Side-chain replacements in a nanobody against a Symploca SPOR domain

The target is a SPOR domain-containing protein from an unclassified Symploca: MNELERQVYLQRLCPWCLIKPLPNMQRTVVGRFRTQNDAEGHMRALHSLMPTNNYIVVFDPAPNQGETSL

The starting nanobody, numbered sequentially like the target, is: QVQLQESGGGLVQAGGSLRLSCAASGRLFLIISVGWFRQAPGKEREFVATIRILSGNTYYTDSVKGRFTISRDNAKNTVYLQMNSLKPDDTAVYYCAASRVYTDEVSDEDIYDYWGQGTQVTVSS

Backbone model:
């Protein structure tokens, strides 16, 4: 499995994404989670360790690449 | 970016013990779990153990349960694999690996984004 295919696989496996906003309207993905509850639990744990950081949970499933190639 | 460096490998007699270390550096807030894989000559790489960094929950392959213990020291950014009651079948190159995803599929190599260079463990009979 090449790296691009691996990233699509991971997005489908773990569609719940935890985002850390960065300055200048940038952002970084902190992790991907199988369930919303896992993402929110991880977010609460990070807030407990670093209370000044803002994190957001978003649902970000991978598109079906076999159905559309536009 | 995350870098992983293994240490603690070596030669040991059957029944002996070793402790492997995996020192992590870089953007450590990215890391959900750290685990160990091993590869014996002529064999596919296999899962050994993993630990969730925040919760401390651990997972082991059946052949090492009761003999190996994975642990963490978050202050030192280091994960350990304590290997007791070593057998010749434990002979392998041991790799530390880190994952950015949270899933039950902890033994799947494809969930691990960062890998160390490996450390040799040799168990003599």
């Amino acid at each position: 499995m090449n790296e691009l295919e691996r990233q699509v696989y991971l997005q489908r496996l773990c569609p719940w994404c935890l985002i850390k906003p960065l300055p200048n309207m940038q952002r970084t993905v902190v992790g991907r989670f199988r369930t919303q509850n896992d993402a929110e639990g991880h977010m609460r744990a990070l807030h407990s360790l670093m209370p000044t950081n803002n994190y957001i949970v978003v649902f970000d499933p991978a598109p079906n690449q076999g159905e559309t190639s536009l | 970016q995350v870098q992983l460096q293994e240490s603690g490998g070596g030669l040991v007699q059957a029944g002996g013990s070793l402790r492997l270390s995996c020192a992590a550096s870089g953007r450590l807030f990215l890391i959900i779990s750290v685990g160990w894989f091993r590869q014996a000559p002529g064999k596919e790489r296999e899962f050994v153990a993993t630990i969730r960094i925040l919760s401390g929950n651990t997972y082991y392959t059946d052949s090492v349960k009761g003999r190996f213990t994975i642990s963490r020291d978050n202050a030192k950014n280091t994960v350990y694999l304590q290997m007791n009651s070593l057998k010749p079948d434990d002979t392998a190159v041991y790799y530390c690996a880190a994952s950015r995803v949270y899933t039950d599929e902890v033994s799947d190599e494809d969930i691990y984004d960062y890998w160390g260079q490996g450390t040799q463990v040799t168990v003599s009979s």

All structures and binding changes here are computed predictions, not measurements.

The first variant, L30F+V101S+Y102F, is a much poorer predicted binder than the starting sequence and has no reliable placement. Originally, binder Val101 rests against target Leu10 and Arg32, while binder Tyr102 meets target Phe33 and Asp38 and makes backbone hydrogen bonds to Arg32 and Arg34. Serine may be too small and polar beside a leucine, though the replacements cannot be judged separately.

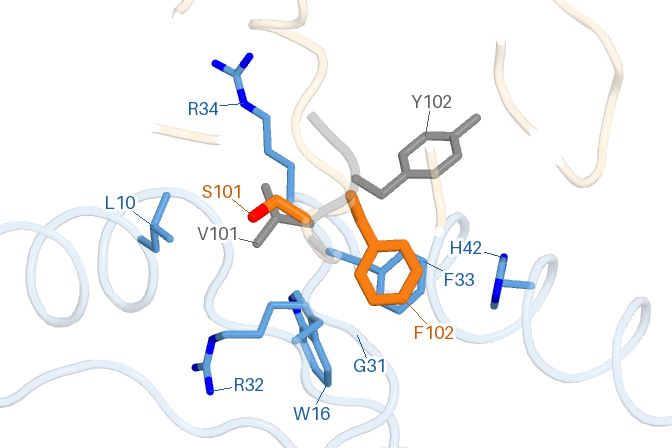
Y102F and V101S overlaid on the earlier pose near target Leu10, Arg32 and Phe33, with old side chains gray, new ones orange and target residues blue. These views use one predicted model apiece and draw its polar contacts as dashes; the description keeps to bonds found in a majority of the models.

With R100G+D108E+Y112W, the modelled interaction gets far weaker and the pose becomes uncertain. In the parent sequence, binder Arg100 hydrogen-bonds to the backbone of target Val29 and pairs backbones with Arg32, and binder Asp108 hydrogen-bonds to target Tyr9. Flexible glycine could loosen that pairing, and the longer glutamate could overshoot the tyrosine.

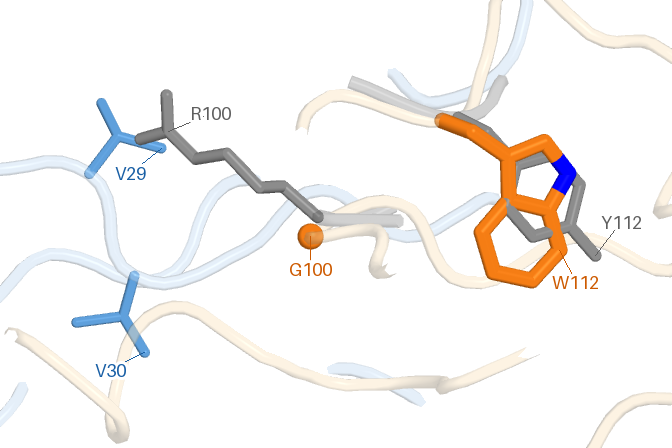
R100G and Y112W with target Val29 and Val30.

T103V+D113E also gives a much poorer predicted binder, with no dependable pose. Binder Thr103 lies against target Leu13, and binder Asp113 forms a salt bridge with target Arg6. Both replacements look conservative, but one removes a hydroxyl and the other moves a charge outward.

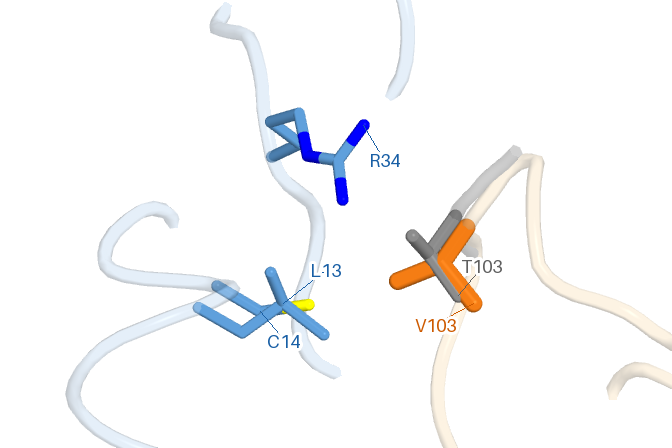
T103V with target Leu13, Cys14 and Arg34.

V101M+D110N+D113E strengthens the modelled interaction and becomes the parent sequence. Binder Met101 keeps target Leu10 and Arg32 and adds Cys14, plausibly filling a nonpolar patch. Binder Asn110 retains its backbone hydrogen bond to target Arg6, and binder Arg100 gains contact with target Val30 and Gly31. Binder Glu113 only grazes target Arg6, so the salt bridge appears dispensable. Its tolerance here casts suspicion on T103V in the previous variant.

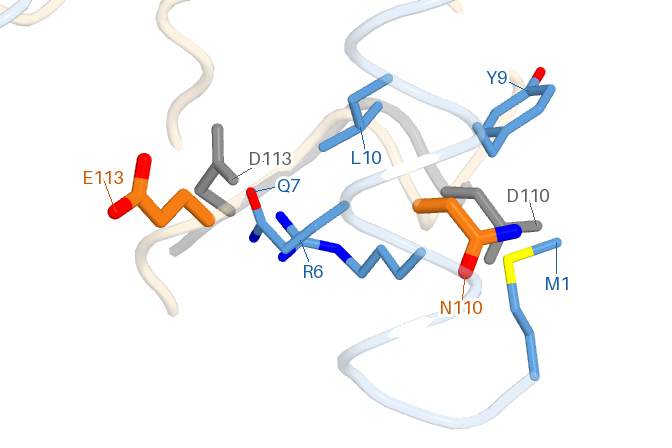
D110N and D113E with target Met1, Arg6, Tyr9 and Leu10.

Predicted binding falls sharply with R100L+M101Q, which cannot be placed reliably. Leucine cannot supply the side-chain hydrogen bond from binder position 100 to target Val29, and glutamine would bring a polar amide toward target Leu10 and Cys14. Either could contribute.

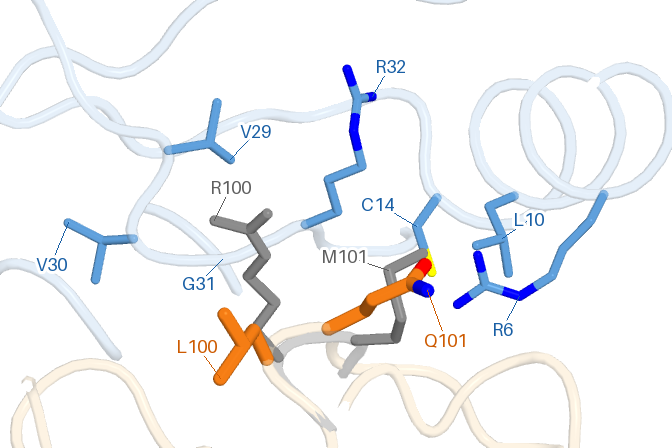
R100L and M101Q overlaid on the earlier pose near target Leu10, Cys14, Val29 and Arg32.

L30G+L54I+T103E makes the modelled interaction much weaker and leaves the pose unresolved. In the parent sequence, binder Leu30 is peripheral, Leu54 touches target His42, and Thr103 sits against target Leu13 and Cys14. A charged glutamate probably suits that nonpolar surface badly, and isoleucine's branching may alter the fit at the histidine.

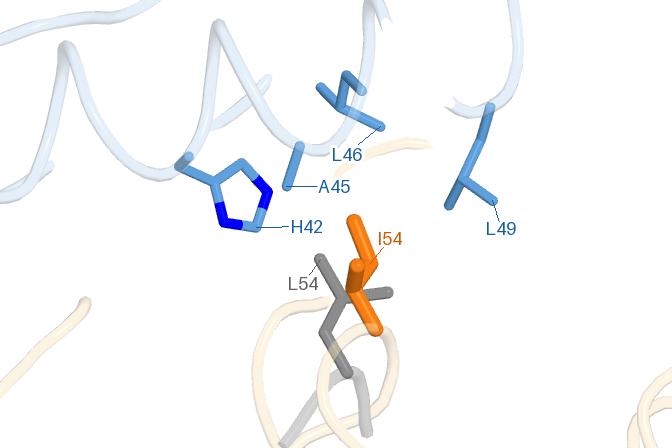
L54I with target His42, Ala45, Leu46 and Leu49.

L30G+I31L is a better predicted binder and is carried forward. Binder Gly30 and Leu31 only brush the target around Val30. The notable change is in their neighbor Phe29, which leaves target Thr28 and Val30 for the hydrophobic Leu46, Leu49 and Met50. The replacements may let the CDR1 loop rearrange to give its aromatic ring a better seat.

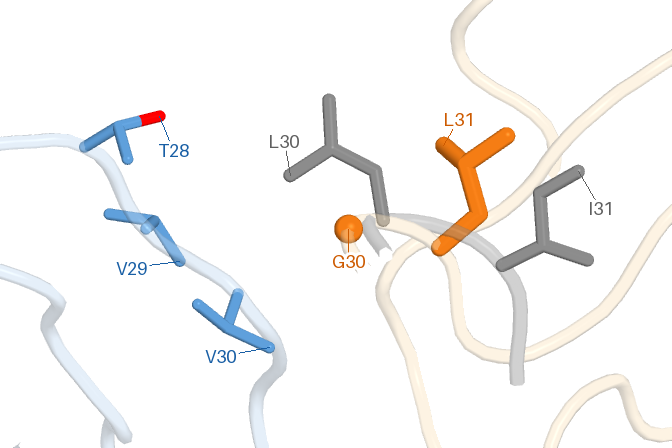
L30G and I31L with target Thr28, Val29 and Val30.

The modelled interaction gets far weaker with L54A+Y102F. Binder Leu54 covers target His42, Ala45 and Leu46, whereas alanine scarcely reaches His42. Binder Phe102 preserves the tyrosine's contacts with target Arg32, Phe33 and Asp38. Lost packing at position 54 is the visible explanation, although the missing hydroxyl may matter too.

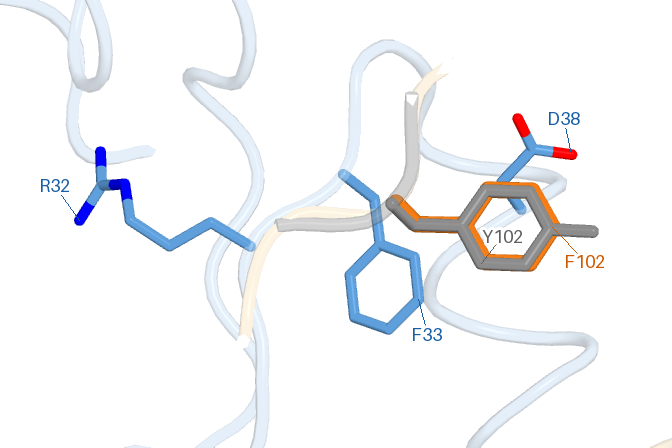
Y102F with target Arg32, Phe33 and Asp38.

M101W+D108F is a much poorer predicted binder. Binder Trp101 keeps the methionine's partners and adds target Gln11, but binder Phe108 loses the hydrogen bond to target Tyr9 and finds no lasting substitute. That loss, or crowding by the tryptophan, may outweigh the extra contact.

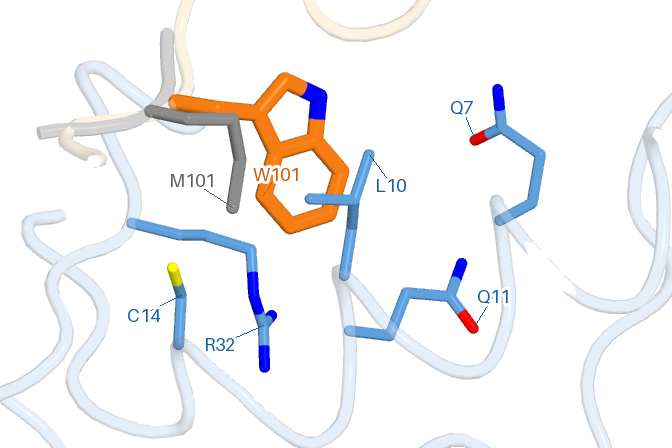
M101W with target Leu10, Gln11, Cys14 and Arg32.

For L31M+N110M+I111A, predicted binding drops steeply and no trustworthy pose emerges. In the parent sequence, binder Asn110 sits against target Arg6 and binder Ile111 against target Leu10. Alanine would give up much of the latter hydrophobic contact, which is one plausible cause.

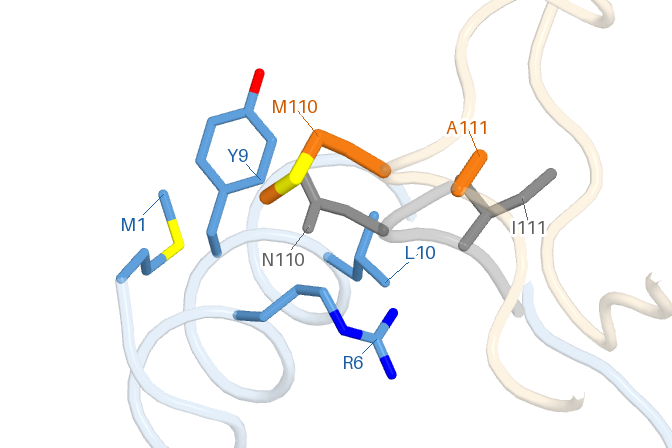
N110M and I111A with target Met1, Arg6, Tyr9 and Leu10.

L31T+I111K likewise weakens the modelled interaction greatly, leaving its geometry uncertain. Lysine would put a charge where binder Ile111 meets target Leu10. This and the previous variant suggest a need for nonpolar bulk there, but both also replace binder Leu31.

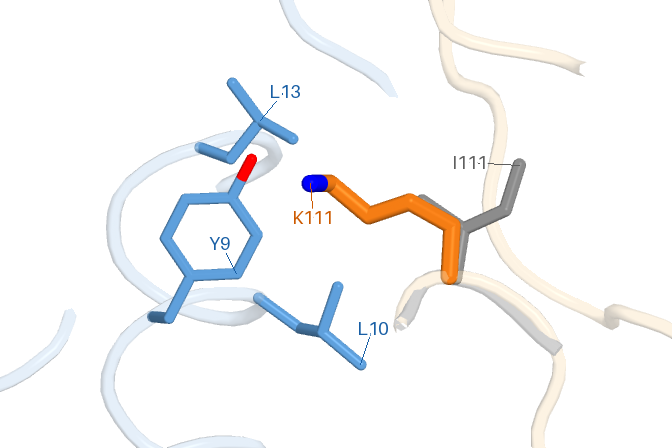
I111K overlaid on the earlier pose near target Tyr9, Leu10 and Leu13.

F29Y+I32V+L54T yields a far poorer predicted binder without a settled pose. Binder Phe29, Ile32 and Leu54 together cover target Phe33 and the helix face from His42 to Met50. Adding hydroxyls and shortening side chains probably degrades this largely hydrophobic fit.

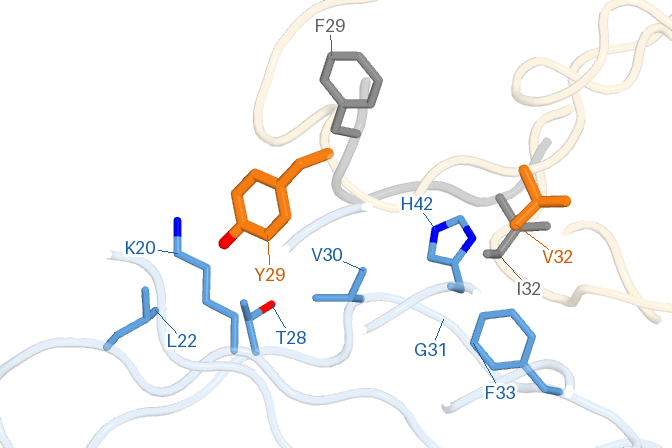
F29Y and I32V with target Thr28, Val30, Phe33 and His42.

With R27K+D108N+Y112D, the modelled interaction is much weaker and the placement unreliable. Binder Arg27 and Tyr112 make only glancing contacts in the parent sequence, and asparagine could in principle keep the hydrogen bond from binder position 108 to target Tyr9. The contacts do not explain so large a loss.

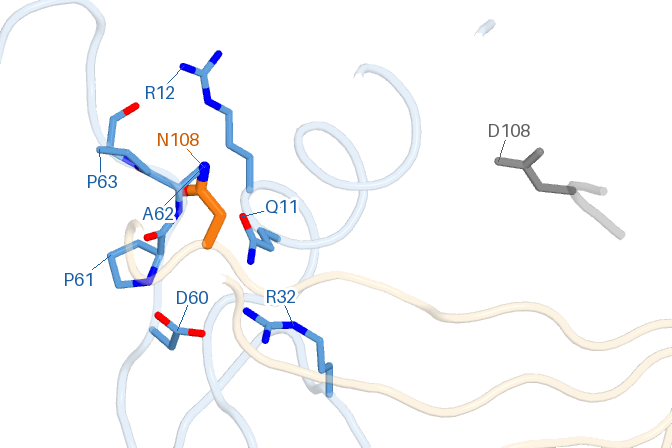
D108N overlaid on the earlier pose, with target Gln11, Arg12, Arg32 and Asp60.

R100V+M101V improves predicted binding and becomes the parent sequence. Binder Val100 gives up the hydrogen bond to target Val29 but lies against Val29 and Val30, keeping the backbone pairing with Arg32. Binder Val101 retains target Leu10, Cys14 and Arg32, so methionine's length is evidently unnecessary, and binder Asp108 gains packing against target Tyr9. Valine favors extended backbones, which may suit pairing with a target strand.

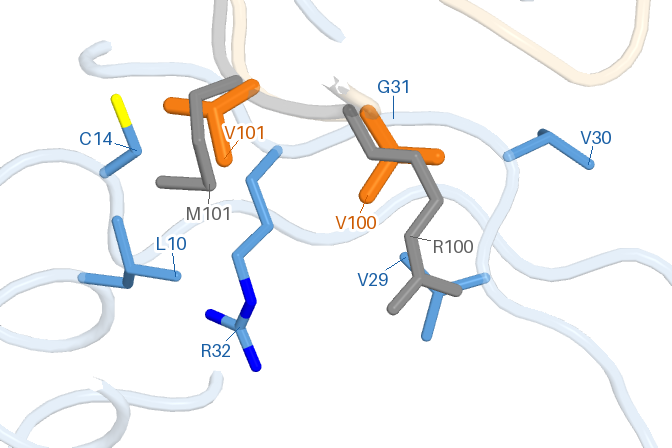
R100V and M101V with target Leu10, Cys14, Val29, Val30 and Arg32.

F29L+I32E+D108G is a far poorer predicted binder, and its pose is undetermined. Leucine shrinks the binder side chain facing target Leu49 and Met50, glutamate brings charge toward target Phe33, and glycine removes the side chain that engages target Tyr9. Any of these could be costly.

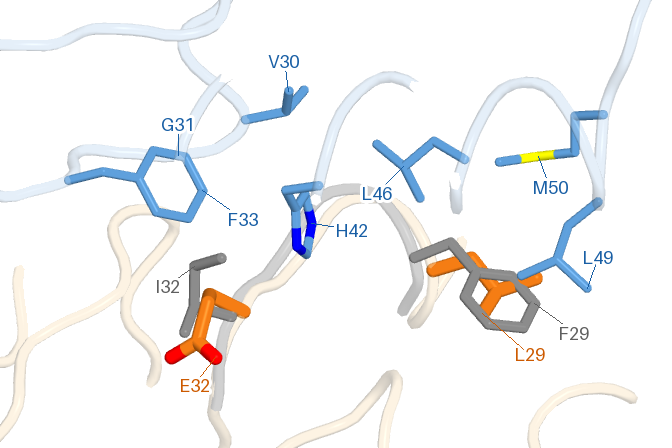
I32E and F29L overlaid on the earlier pose near target Phe33, His42, Leu49 and Met50.

V100R+N110S+E113R makes the modelled interaction much weaker. Binder Arg100 recovers its hydrogen bond to target Val29, while binder Ser110 keeps the backbone bond to target Arg6 but loses Met1 and Tyr9. Binder Arg113 forms a salt bridge with target Glu3, yet sits close to the positive Arg6. Binder Asp108 also loses target Tyr9, and binder Val101 loses target Arg32. Repulsion and lost contacts seem to outweigh the new bonds.

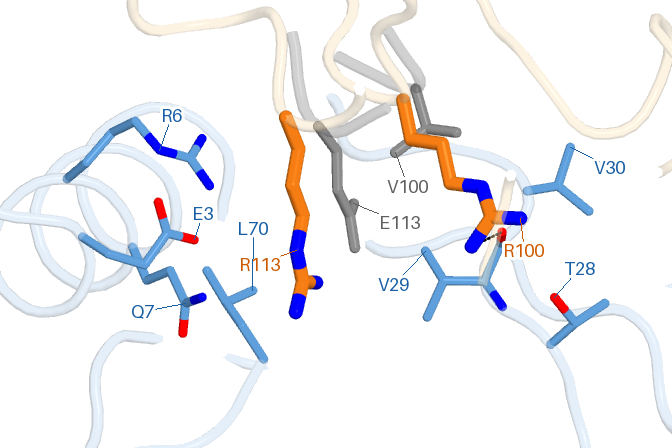
V100R and E113R with target Glu3, Arg6, Val29 and Val30.

Predicted binding is far weaker for I32P+D108M, which has no credible placement. Proline could distort the loop where binder Ile32 meets target Gly31, Phe33 and His42, and methionine cannot reproduce the aspartate's hydrogen bond to target Tyr9.

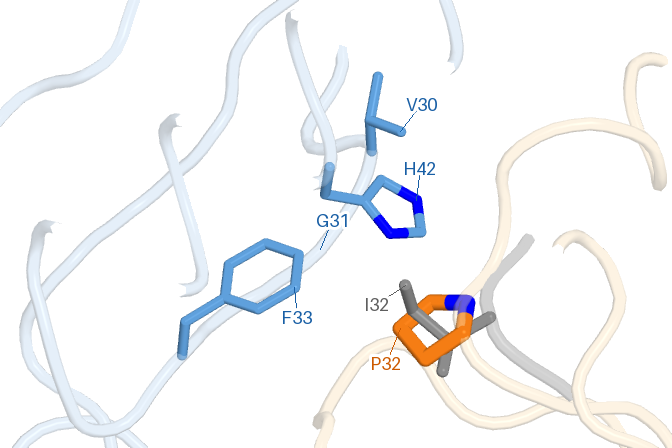
I32P with target Val30, Gly31, Phe33 and His42.

I32H+V100E is a much poorer predicted binder, again with an uncertain pose. Both replacements put polar groups where nonpolar binder side chains meet the target strand from Val29 to Phe33. Stripping water from those groups may be expensive.

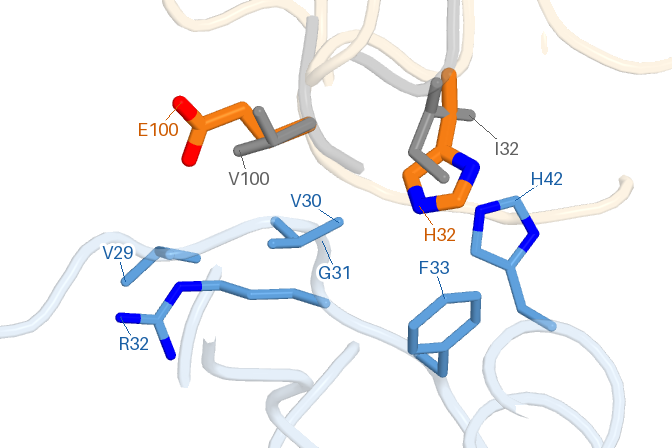
V100E and I32H with target Val29, Val30, Phe33 and His42.

With I32L+Y102T, the modelled interaction weakens greatly and the pose is unresolved. Binder Ile32 and Tyr102 both touch target Phe33 in the parent sequence. Leucine changes the shape of one contact and threonine removes the ring from the other, so hydrophobicity alone may not suffice.

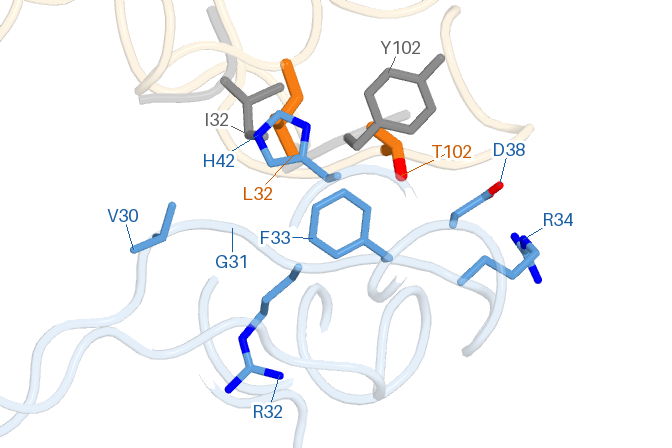
Y102T and I32L with target Arg32, Phe33, Asp38 and His42.

The best design overall carries L30G+I31L+R100V+D110N+D113E, with position 101 back at valine. It is a far better predicted binder than the start, and its interface is modelled with confidence: QVQLQESGGGLVQAGGSLRLSCAASGRLFGLISVGWFRQAPGKEREFVATIRILSGNTYYTDSVKGRFTISRDNAKNTVYLQMNSLKPDDTAVYYCAASVVYTDEVSDENIYEYWGQGTQVTVSS

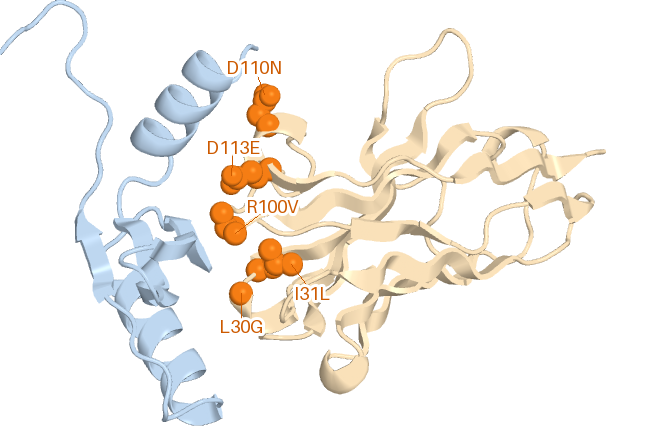
The final complex, with the target pale blue, the binder pale orange and side chains that differ from the start as orange spheres.

The predictions favor a binder whose CDR3 pairs backbones with target Arg32 through positions 100 and 102, with nonpolar side chains around that pairing. Binder Val100 suits target Val29 and Val30, valine or methionine at 101 suits target Leu10 and Cys14, and Tyr102 suits target Phe33. Binder Phe29 covers target Leu49 and Met50, while Ile32 and Leu54 meet target His42, helped perhaps by Gly30 and Leu31 in CDR1. Along the target's first helix, the favored binder residues are Asp108 for Tyr9, Asn110 for Arg6 and Tyr9, and an acidic residue at 113 near Arg6.

The predictions disfavor charge against the hydrophobic patches, smaller side chains at binder positions 29, 32, 54 and 111, loss of Thr103 or Asp108, and a positive charge beside target Arg6. Because every variant combines replacements, these preferences remain inferences for any single position.